# Side-chain changes in a minibinder directed at a bacterial DUF433 protein

The binder covers a surface made mostly of loops on its target, a bacterial DUF433 domain-containing protein. One stretch presents a glycine, a methionine and an arginine, and another runs from a helical aspartate into a tyrosine-proline-tyrosine loop. Both place a charged group beside nonpolar surface.

Target sequence: MGMSFEKGPLMLELDRITQQPEVMGGKACIRGMRVTVSTVVGQIGAGYTVDEVLADYPYLEREDIMQALRYAAWRAEEREVQLAGGT

Starting minibinder, 90 residues: SNIRVPIDFDGLTYESLLAGVAPYVKKGDSTAEAFVEALVKAYKAGDIKALQNLKKRLEKDLAAAEEPDDKRIFEALIAAVQQLIEKLQQ

Predicted starting complex, target first:
């Protein structure tokens, strides 16, 4: 009961989001591929539908796009992860 | 400019194209595997438009890449797709 602040472990369900130093300079990417979360989210933000993005990115799957969006939503919640380096 | 991928056009498979790009990528490279799968599928279908769209995608990805290893992989894949397009246009 007292742990409901976390609203469930959404981060733990993002198994398609990867971050490797040698891939795209360590940016968050999709399944180890050189496609960044920023690129995918940016396509949706530019007004492309999920189906349009899937047609343009033949190596993506629908769940990749959904997880990229969920990752971006998680980052936007102002959670304390490692952003406060000491003031 | 001097990248030529060895391609068996009559017997093209996922494995043969992946082997052809192997000198330019690290073993087990997820980007190369994804693009090779898509290229072989489009080529076997004779789908020049799909190959042209894949090439445009790769060119955008190359332009966005900052690191030499990222660029090298996209350059090799662009060379491969261009060779497939040229074969189908003959």
């Amino acid at each position: 009961m007292g742990m409901s602040f976390e609203k469930g472990p959404l981060m733990l369900e993002l198994d398609r989001i990867t971050q490797q130093p040698e891939v795209m300079g360590g940016k968050a990417c999709i399944r180890g591929m050189r496609v960044t979360v920023s690129t995918v989210v940016g396509q949706i933000g530019a007004g492309y539908t999920v189906d349009e993005v899937l047609a343009d990115y033949p190596y993506l799957e629908r769940e990749d796009i959904m997880q990229a969006l969920r990752y971006a939503a998680w980052r936007a919640e102002e959670r304390e992860v490692q952003l406060a380096g000491g003031t | 400019s001097n990248i030529r991928v060895p391609i068996d056009f009559d017997g093209l498979t996922y494995e043969s194209l992946l082997a052809g790009v192997a000198p330019y990528v690290k073993k087990g490279d997820s980007t190369a595997e994804a693009f090779v799968e898509a290229l072989v599928k489009a080529y076997k279908a004779g789908d020049i438009k799909a190959l042209q769209n894949l090439k445009k995608r790769l060119e955008k990805d190359l332009a966005a890449a900052e690191e030499p290893d990222d660029k090298r992989i996209f350059e090799a894949l662009i060379a491969a797709v261009q060779q497939l397009i040229e074969k189908l246009q003959q």

In the starting model, binder Asp29 in a loop, Thr31 in helix 2, and Asp70, Ile73 and Phe74 in helix 4 gather around target Arg34. Binder helices 2 and 3 meet the second stretch, target Asp56 to Tyr59. All structures here are predicted, and each verdict on binding comes from scoring their interfaces, with nothing measured. Every mutant is built on the best design so far, called the current lead, and compared with it. All changes are in the binder.

(1) The first mutant is Thr31→Tyr + Ala38→Trp + Asp61→Tyr + Asp70→Glu. Thr31 hydrogen-bonds to the backbone of target Arg34, Asp61 bonds to target Tyr59, Asp70 engages target Arg34 and Met24, and Ala38 has no steady partner. The mutant is far inferior by the score. It cannot be placed reliably on the target. Three new aromatic rings may crowd the interface while displacing polar contacts, but no single change can be blamed.

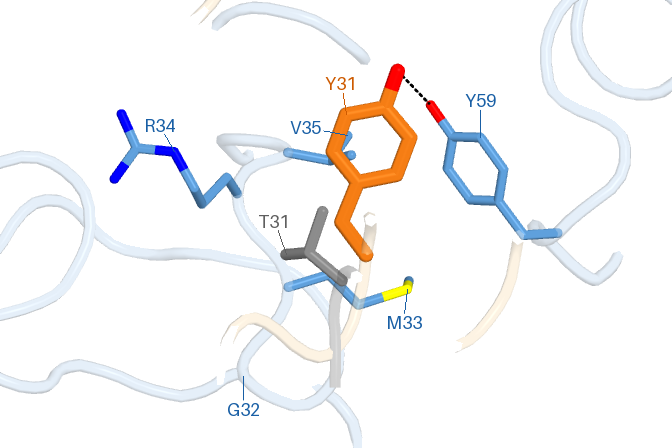
Thr31→Tyr near target Met33, Arg34 and Tyr59, with the old side chain gray, the new one orange and target residues blue. Each close-up shows one of several predicted models, with close polar atoms joined by dashes; the text counts only contacts that most of the models share.

(2) Asp70→Ile replaces a helix 4 carboxylate that forms a salt bridge with target Arg34 and a hydrogen bond to the backbone of target Met24. It comes out far behind in the prediction. No dependable binding geometry emerges. Isoleucine can make neither polar contact, and this particular sequence may rely on them to settle onto the target.

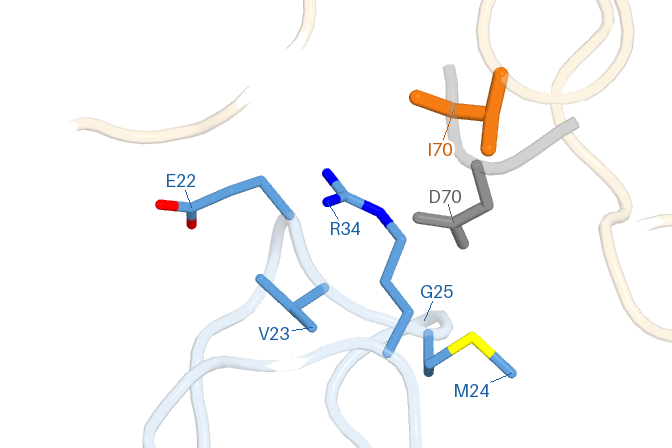
Asp70→Ile, laid onto the earlier design's pose, near target Met24 and Arg34.

(3) In Ser30→Ala + Phe74→Tyr, the original serine lies against target Gly32 and Met33, and the phenylalanine against target Arg34. The pair is far superior by the score and becomes the current lead. Ala30 keeps the same neighbours, while Tyr74 now hydrogen-bonds to Arg34. Binder Asp70 leaves target Met24, and binder Arg57 loses a hydrogen bond to target Tyr57. The added hydroxyl may secure the target arginine, and alanine may steady helix 2, although their shares cannot be separated.

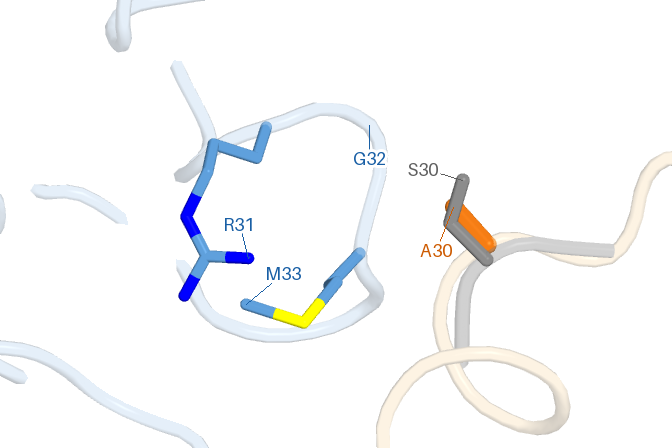
Ser30→Ala beside target Arg31, Gly32 and Met33.

(4) Asp29→Gln + Ala30→Met + Thr31→Trp + Lys60→His alters three consecutive residues facing target Gly32 to Arg34, plus a lysine paired with target Asp56. The prediction puts this mutant far behind. Its position on the target is uncertain. Plausibly, methionine and tryptophan are too bulky so near the target backbone, and the salt bridges of Asp29 and Lys60 are missed.

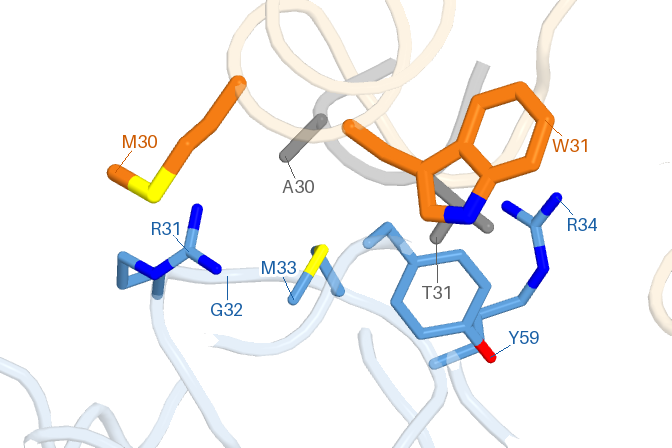
Thr31→Trp and Ala30→Met, laid onto the earlier design's pose, near target Gly32, Met33 and Arg34.

(5) Ile73→Glu concerns a helix 4 residue that only grazes target Arg34 in the current lead. The change is predicted to be advantageous and is carried forward. Glu73 forms a salt bridge with Arg34, binder Ala34 gains contact with target Met33, and binder Asp61 loses its hydrogen bond to target Tyr59. A long polar side chain probably suits the charged end of the arginine better than a hydrocarbon does.

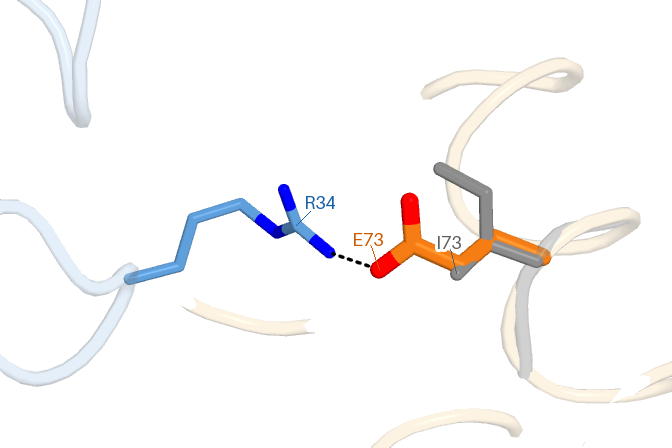
Ile73→Glu beside target Arg34.

(6) Asp70→Ile is now made in a lead where both Asp70 and Glu73 pair with target Arg34. The result is far inferior by the score. The model finds no trustworthy placement, which suggests that Glu73 and Tyr74 are not enough to cover for the aspartate in this sequence.

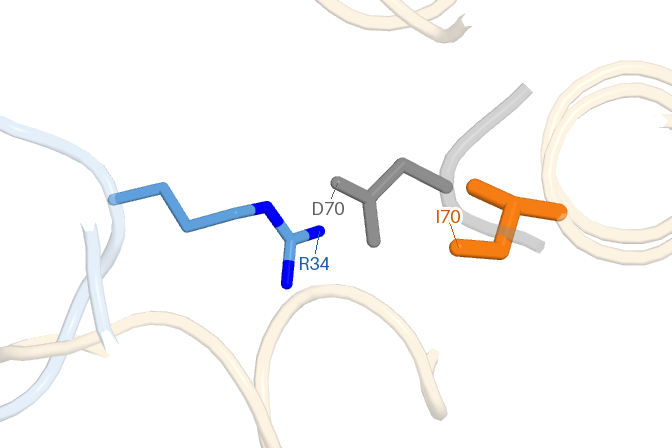
Asp70→Ile, superimposed on the earlier design's pose, with target Arg34.

(7) Phe35→Val shrinks a helix 2 side chain that rests against target Tyr59. It is predicted to be tolerated, scoring about level, and the current lead stays. Valine still reaches Tyr59, binder Asp61 regains its bond to that tyrosine, and binder Thr31 picks up target Met33. The nonpolar contact apparently does not require an aromatic ring.

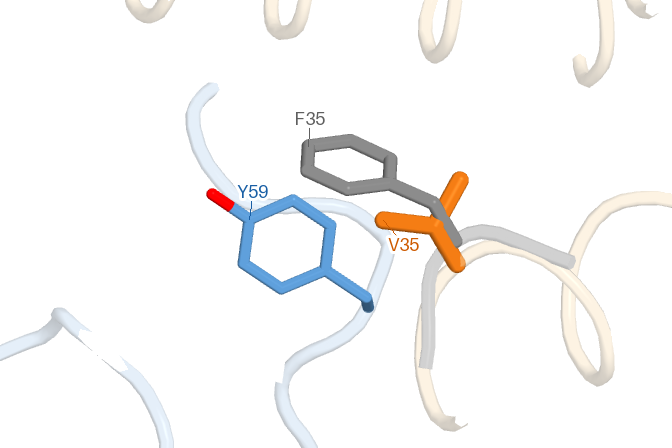
Phe35→Val beside target Tyr59.

(8) Asp29→Trp + Asp61→Val removes two carboxylates, the first paired with target Arg34 and the second in marginal contact with target Tyr59. This mutant comes out far behind in the prediction, with no reliable arrangement of the two chains. Trading a salt bridge for a bulky indole is a reasonable suspect, although valine, a poor helix former, may also contribute.

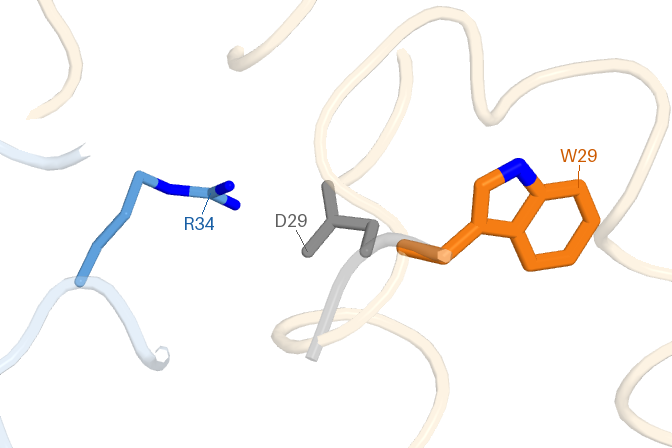
Asp29→Trp, laid onto the earlier design's pose, near target Arg34.

(9) Asp70→Leu exchanges a salt-bridge partner of target Arg34 for an uncharged side chain of similar shape. The change is predicted to be severely damaging. The binder shifts on the target, and Leu70 has no lasting contact. In this lead, the charge seems to help hold helix 4 in position.

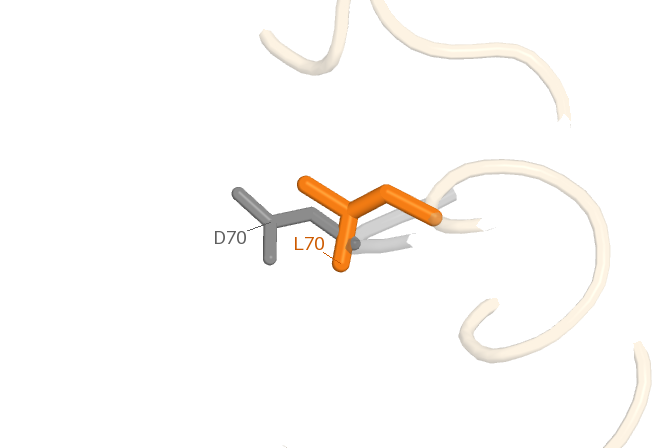
Asp70→Leu, with the old binder laid onto the new pose and no target residue close enough to be drawn.

(10) Arg57→Leu alters a helix 3 residue that lies along target Asp56, Tyr57, Pro58 and Tyr59, bonding to both the carboxylate and the backbone of Asp56. By the score, the mutant is far inferior. Leucine retains only the two tyrosines, and binder Lys60 also loses its salt bridge to Asp56. Arginine probably fits because it combines a long stem for the rings with a charged tip for the acid.

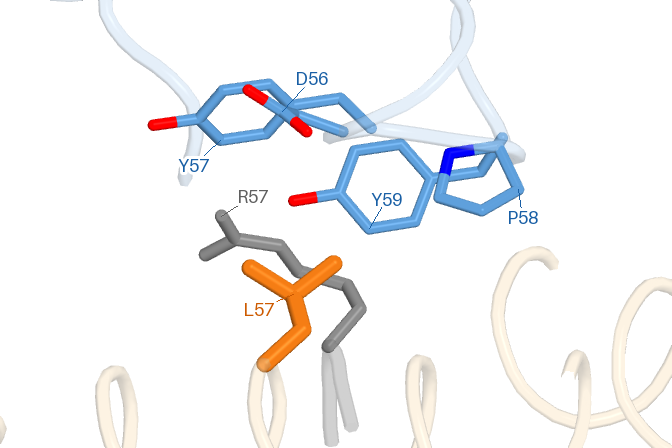
Arg57→Leu against target Asp56, Tyr57, Pro58 and Tyr59.

(11) Asp29→Phe + Tyr74→Phe affects two partners of target Arg34, one making a salt bridge and the other a hydrogen bond. The pair falls far behind in the prediction. No credible complex is modelled. Phenylalanine can supply neither bond, so the arginine is presumably left short of polar partners.

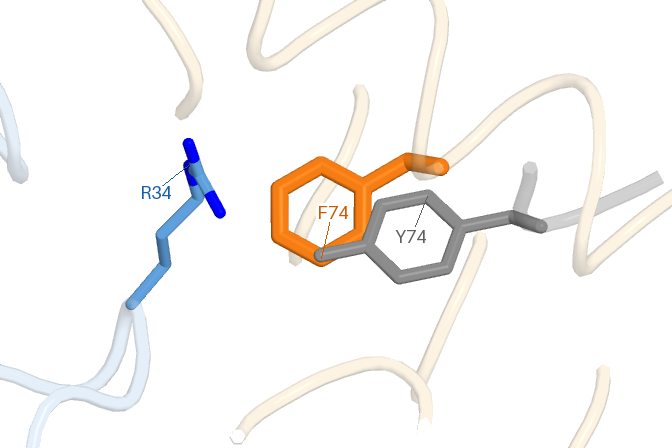
Tyr74→Phe with target Arg34.

(12) Phe35→Val + Gln52→Glu combines the change beside target Tyr59 with one at a helix 3 position lacking steady target contact. The mutant is about equal by the score and is not retained. Val35 touches Tyr59, and binder Asp61 again bonds to it. Glu52 finds no partner, which may be why its charge matters little.

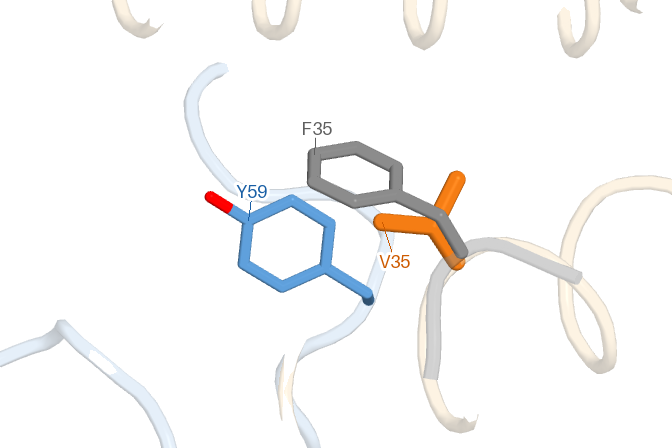
Phe35→Val next to target Tyr59.

(13) In Ala30→Lys + Leu54→Ala + Arg57→Lys + Glu73→Val, the original residues contact, respectively, target Gly32 and Met33, Pro58, the Asp56 to Tyr59 stretch, and Arg34. Together the changes are predicted to be highly damaging. Lys30 and Ala54 keep their neighbours, and binder Ala38 reaches Pro58. However, neither Lys57 nor binder Lys60 pairs with Asp56, and Val73 leaves Arg34. Losing salt bridges on both stretches is a likely cause.

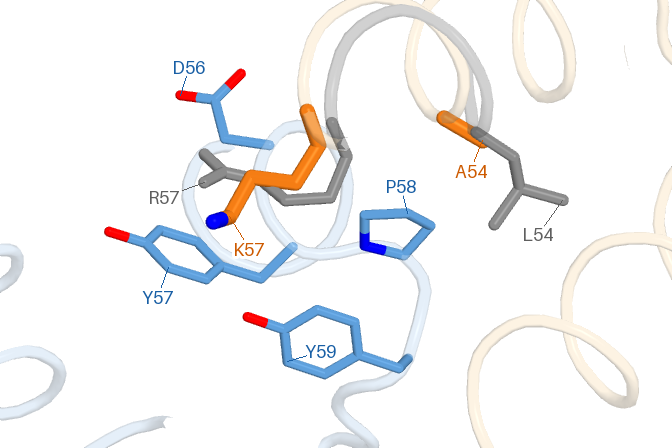
Arg57→Lys and Leu54→Ala beside target Asp56 to Tyr59.

(14) Asp29→Gln + Thr31→Arg + Lys60→Asn + Glu73→Asp changes three residues bonded to target Arg34 and the lysine paired with target Asp56. The mutant proves far inferior by the score. Its placement is too uncertain for contacts to be read. Removing one acid, shortening another and adding a positive charge would all be expected to make the site less hospitable to arginine.

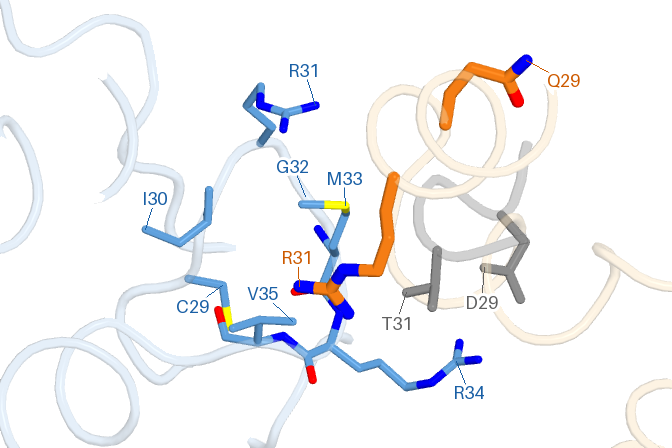
Thr31→Arg and Asp29→Gln, laid onto the earlier design's pose, along target Cys29 to Val35.

(15) In Phe35→Val + Ala50→Thr + Asp70→Ile + Val81→Ala, the phenylalanine touches target Tyr59, the aspartate pairs with target Arg34, and the other two have no steady partner. The mutant comes out ahead in the prediction and becomes the current lead. Ile70 lies against Arg34, Val35 keeps Tyr59, Thr50 brushes target Pro58, and Ala81 remains off the interface. Binder Thr31 gains target Met33, while binder Ala38 and Asp61 engage Tyr59.

Asp70→Ile alone is strongly damaging in two earlier predictions, so its effect depends on the surrounding sequence. The accompanying changes may let the helices settle so that nonpolar contact can replace the salt bridge, but the contacts do not fully explain the reversal.

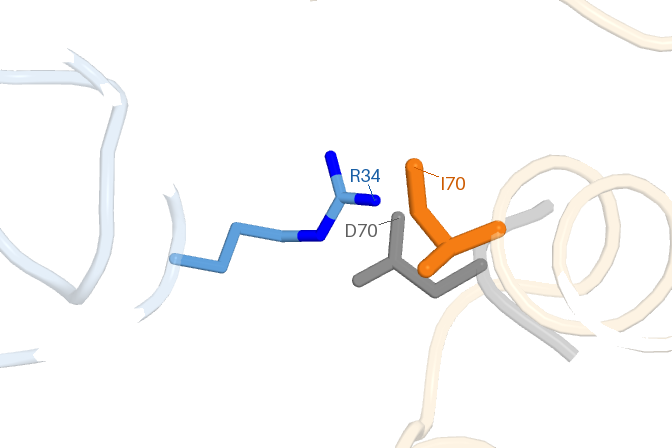
Asp70→Ile beside target Arg34.

(16) Ala38→Gly + Leu54→Phe changes two neighbours of target Tyr59, of which the leucine also touches target Pro58. The pair is predicted to be tolerated without clear gain, leaving the current lead in place. Gly38 loses its contact, whereas Phe54 keeps both. This nonpolar patch seems to accept some redistribution of bulk.

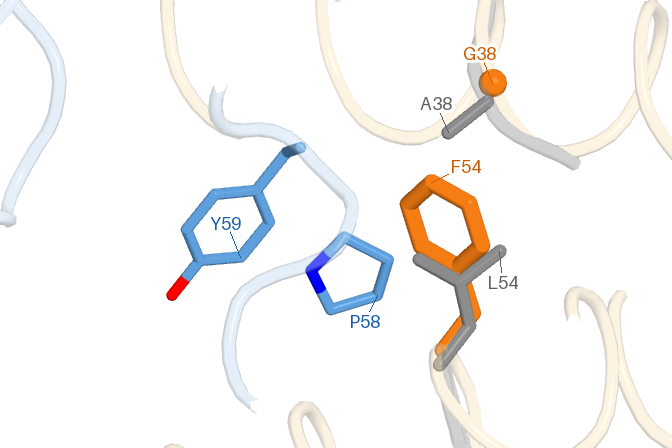
Leu54→Phe and Ala38→Gly near target Pro58 and Tyr59.

(17) Val35→Ile + Lys60→Ile + Glu73→Met + Ile78→Val involves a contact with target Tyr59, salt bridges to target Asp56 and Arg34, and a position off the interface. The mutant is inferior by the score. Ile35 keeps Tyr59, Ile60 and Val78 have no steady partner, and Met73 only skims Arg34. That arginine also loses its bond to binder Tyr74 and its packing with binder Thr31. The thinner polar network probably accounts for the decline.

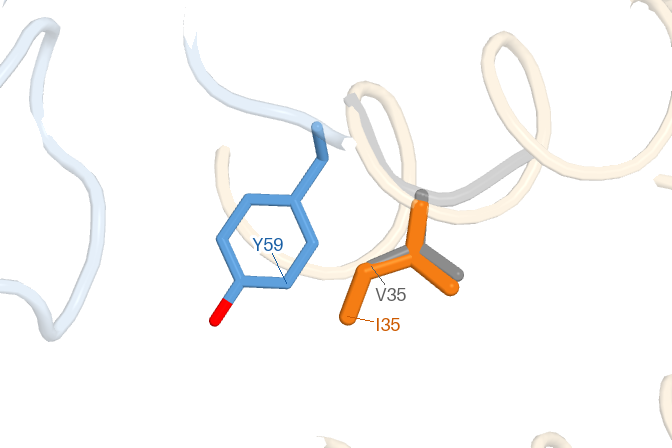
Val35→Ile beside target Tyr59.

(18) Asn53→Ile + Glu73→Ala replaces an asparagine at the fringe of target Ala55 and Pro58, and the glutamate paired with target Arg34. It comes out behind in the prediction. Ile53 settles against Pro58, but Ala73 no longer reaches the target. The added nonpolar contact apparently fails to offset the loss of a polar partner for Arg34.

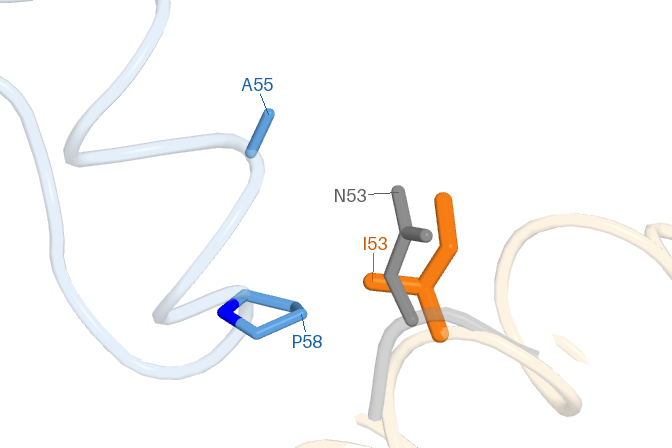
Asn53→Ile near target Ala55 and Pro58.

(19) In Glu59→Ala + Glu73→Gln + Leu77→Val + Gln82→Glu, only Glu73 starts with a steady contact, its salt bridge to target Arg34. The mutant is about level by the score, and the current lead stands. Gln73 touches Arg34 lightly, the other three stay off the interface, and binder Glu37 approaches the like-charged target Glu61. The contacts do not explain why this costs so little. Glutamine may be polar enough, or the other changes may compensate.

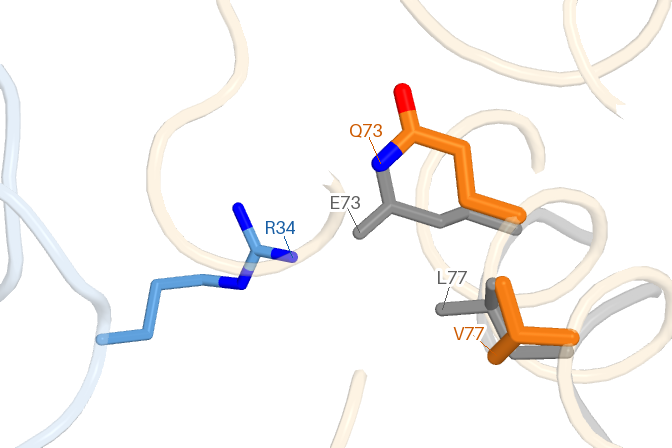
Glu73→Gln and Leu77→Val with target Arg34.

The best design overall is mutant 15, which is far superior to the start by the score and has a confidently predicted interface. It carries Ser30→Ala + Phe35→Val + Ala50→Thr + Asp70→Ile + Ile73→Glu + Phe74→Tyr + Val81→Ala.

Final sequence: SNIRVPIDFDGLTYESLLAGVAPYVKKGDATAEAVVEALVKAYKAGDIKTLQNLKKRLEKDLAAAEEPDIKREYEALIAAAQQLIEKLQQ

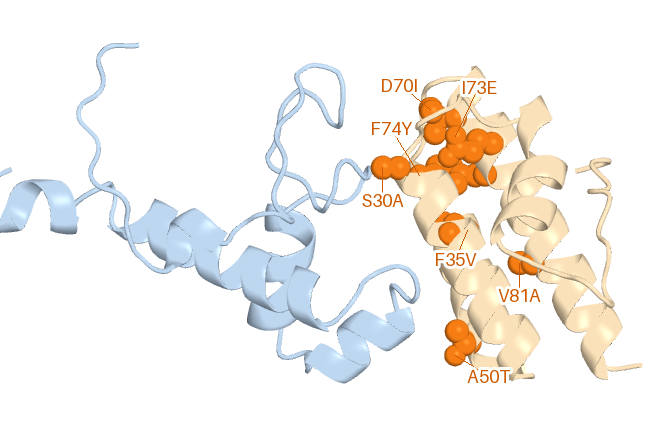
The final complex, with the target pale blue, the binder pale orange and side chains that differ from the start as orange spheres.

The predictions favor a binder that surrounds target Arg34 with polar partners: Asp29 and Glu73 for salt bridges, Tyr74 for a hydrogen bond, and Thr31 for its backbone. Glutamine at 73 is tolerated in one combination, whereas mutants that make it nonpolar again fall behind. Every mutant that replaces Asp29 or Thr31 fares very poorly, although neither is changed alone. Beside them, a small Ala30 suits target Gly32 and Met33.

On the second stretch, the predictions favor binder Arg57, supported by Lys60, against target Asp56. Target Pro58 and Tyr59 take nonpolar side chains from binder positions 35, 38 and 54, with some latitude in size, and binder Asp61 adds a hydrogen bond to the tyrosine.

The changes to avoid are bulky or positive residues at binder positions 29 to 31, loss of the arginine at 57, and removal of several polar contacts at once. Binder position 70 calls for particular care: replacing its aspartate with a hydrophobic residue is predicted to be very damaging as a lone change, and isoleucine is favored there only in the company of Val35, Thr50 and Ala81.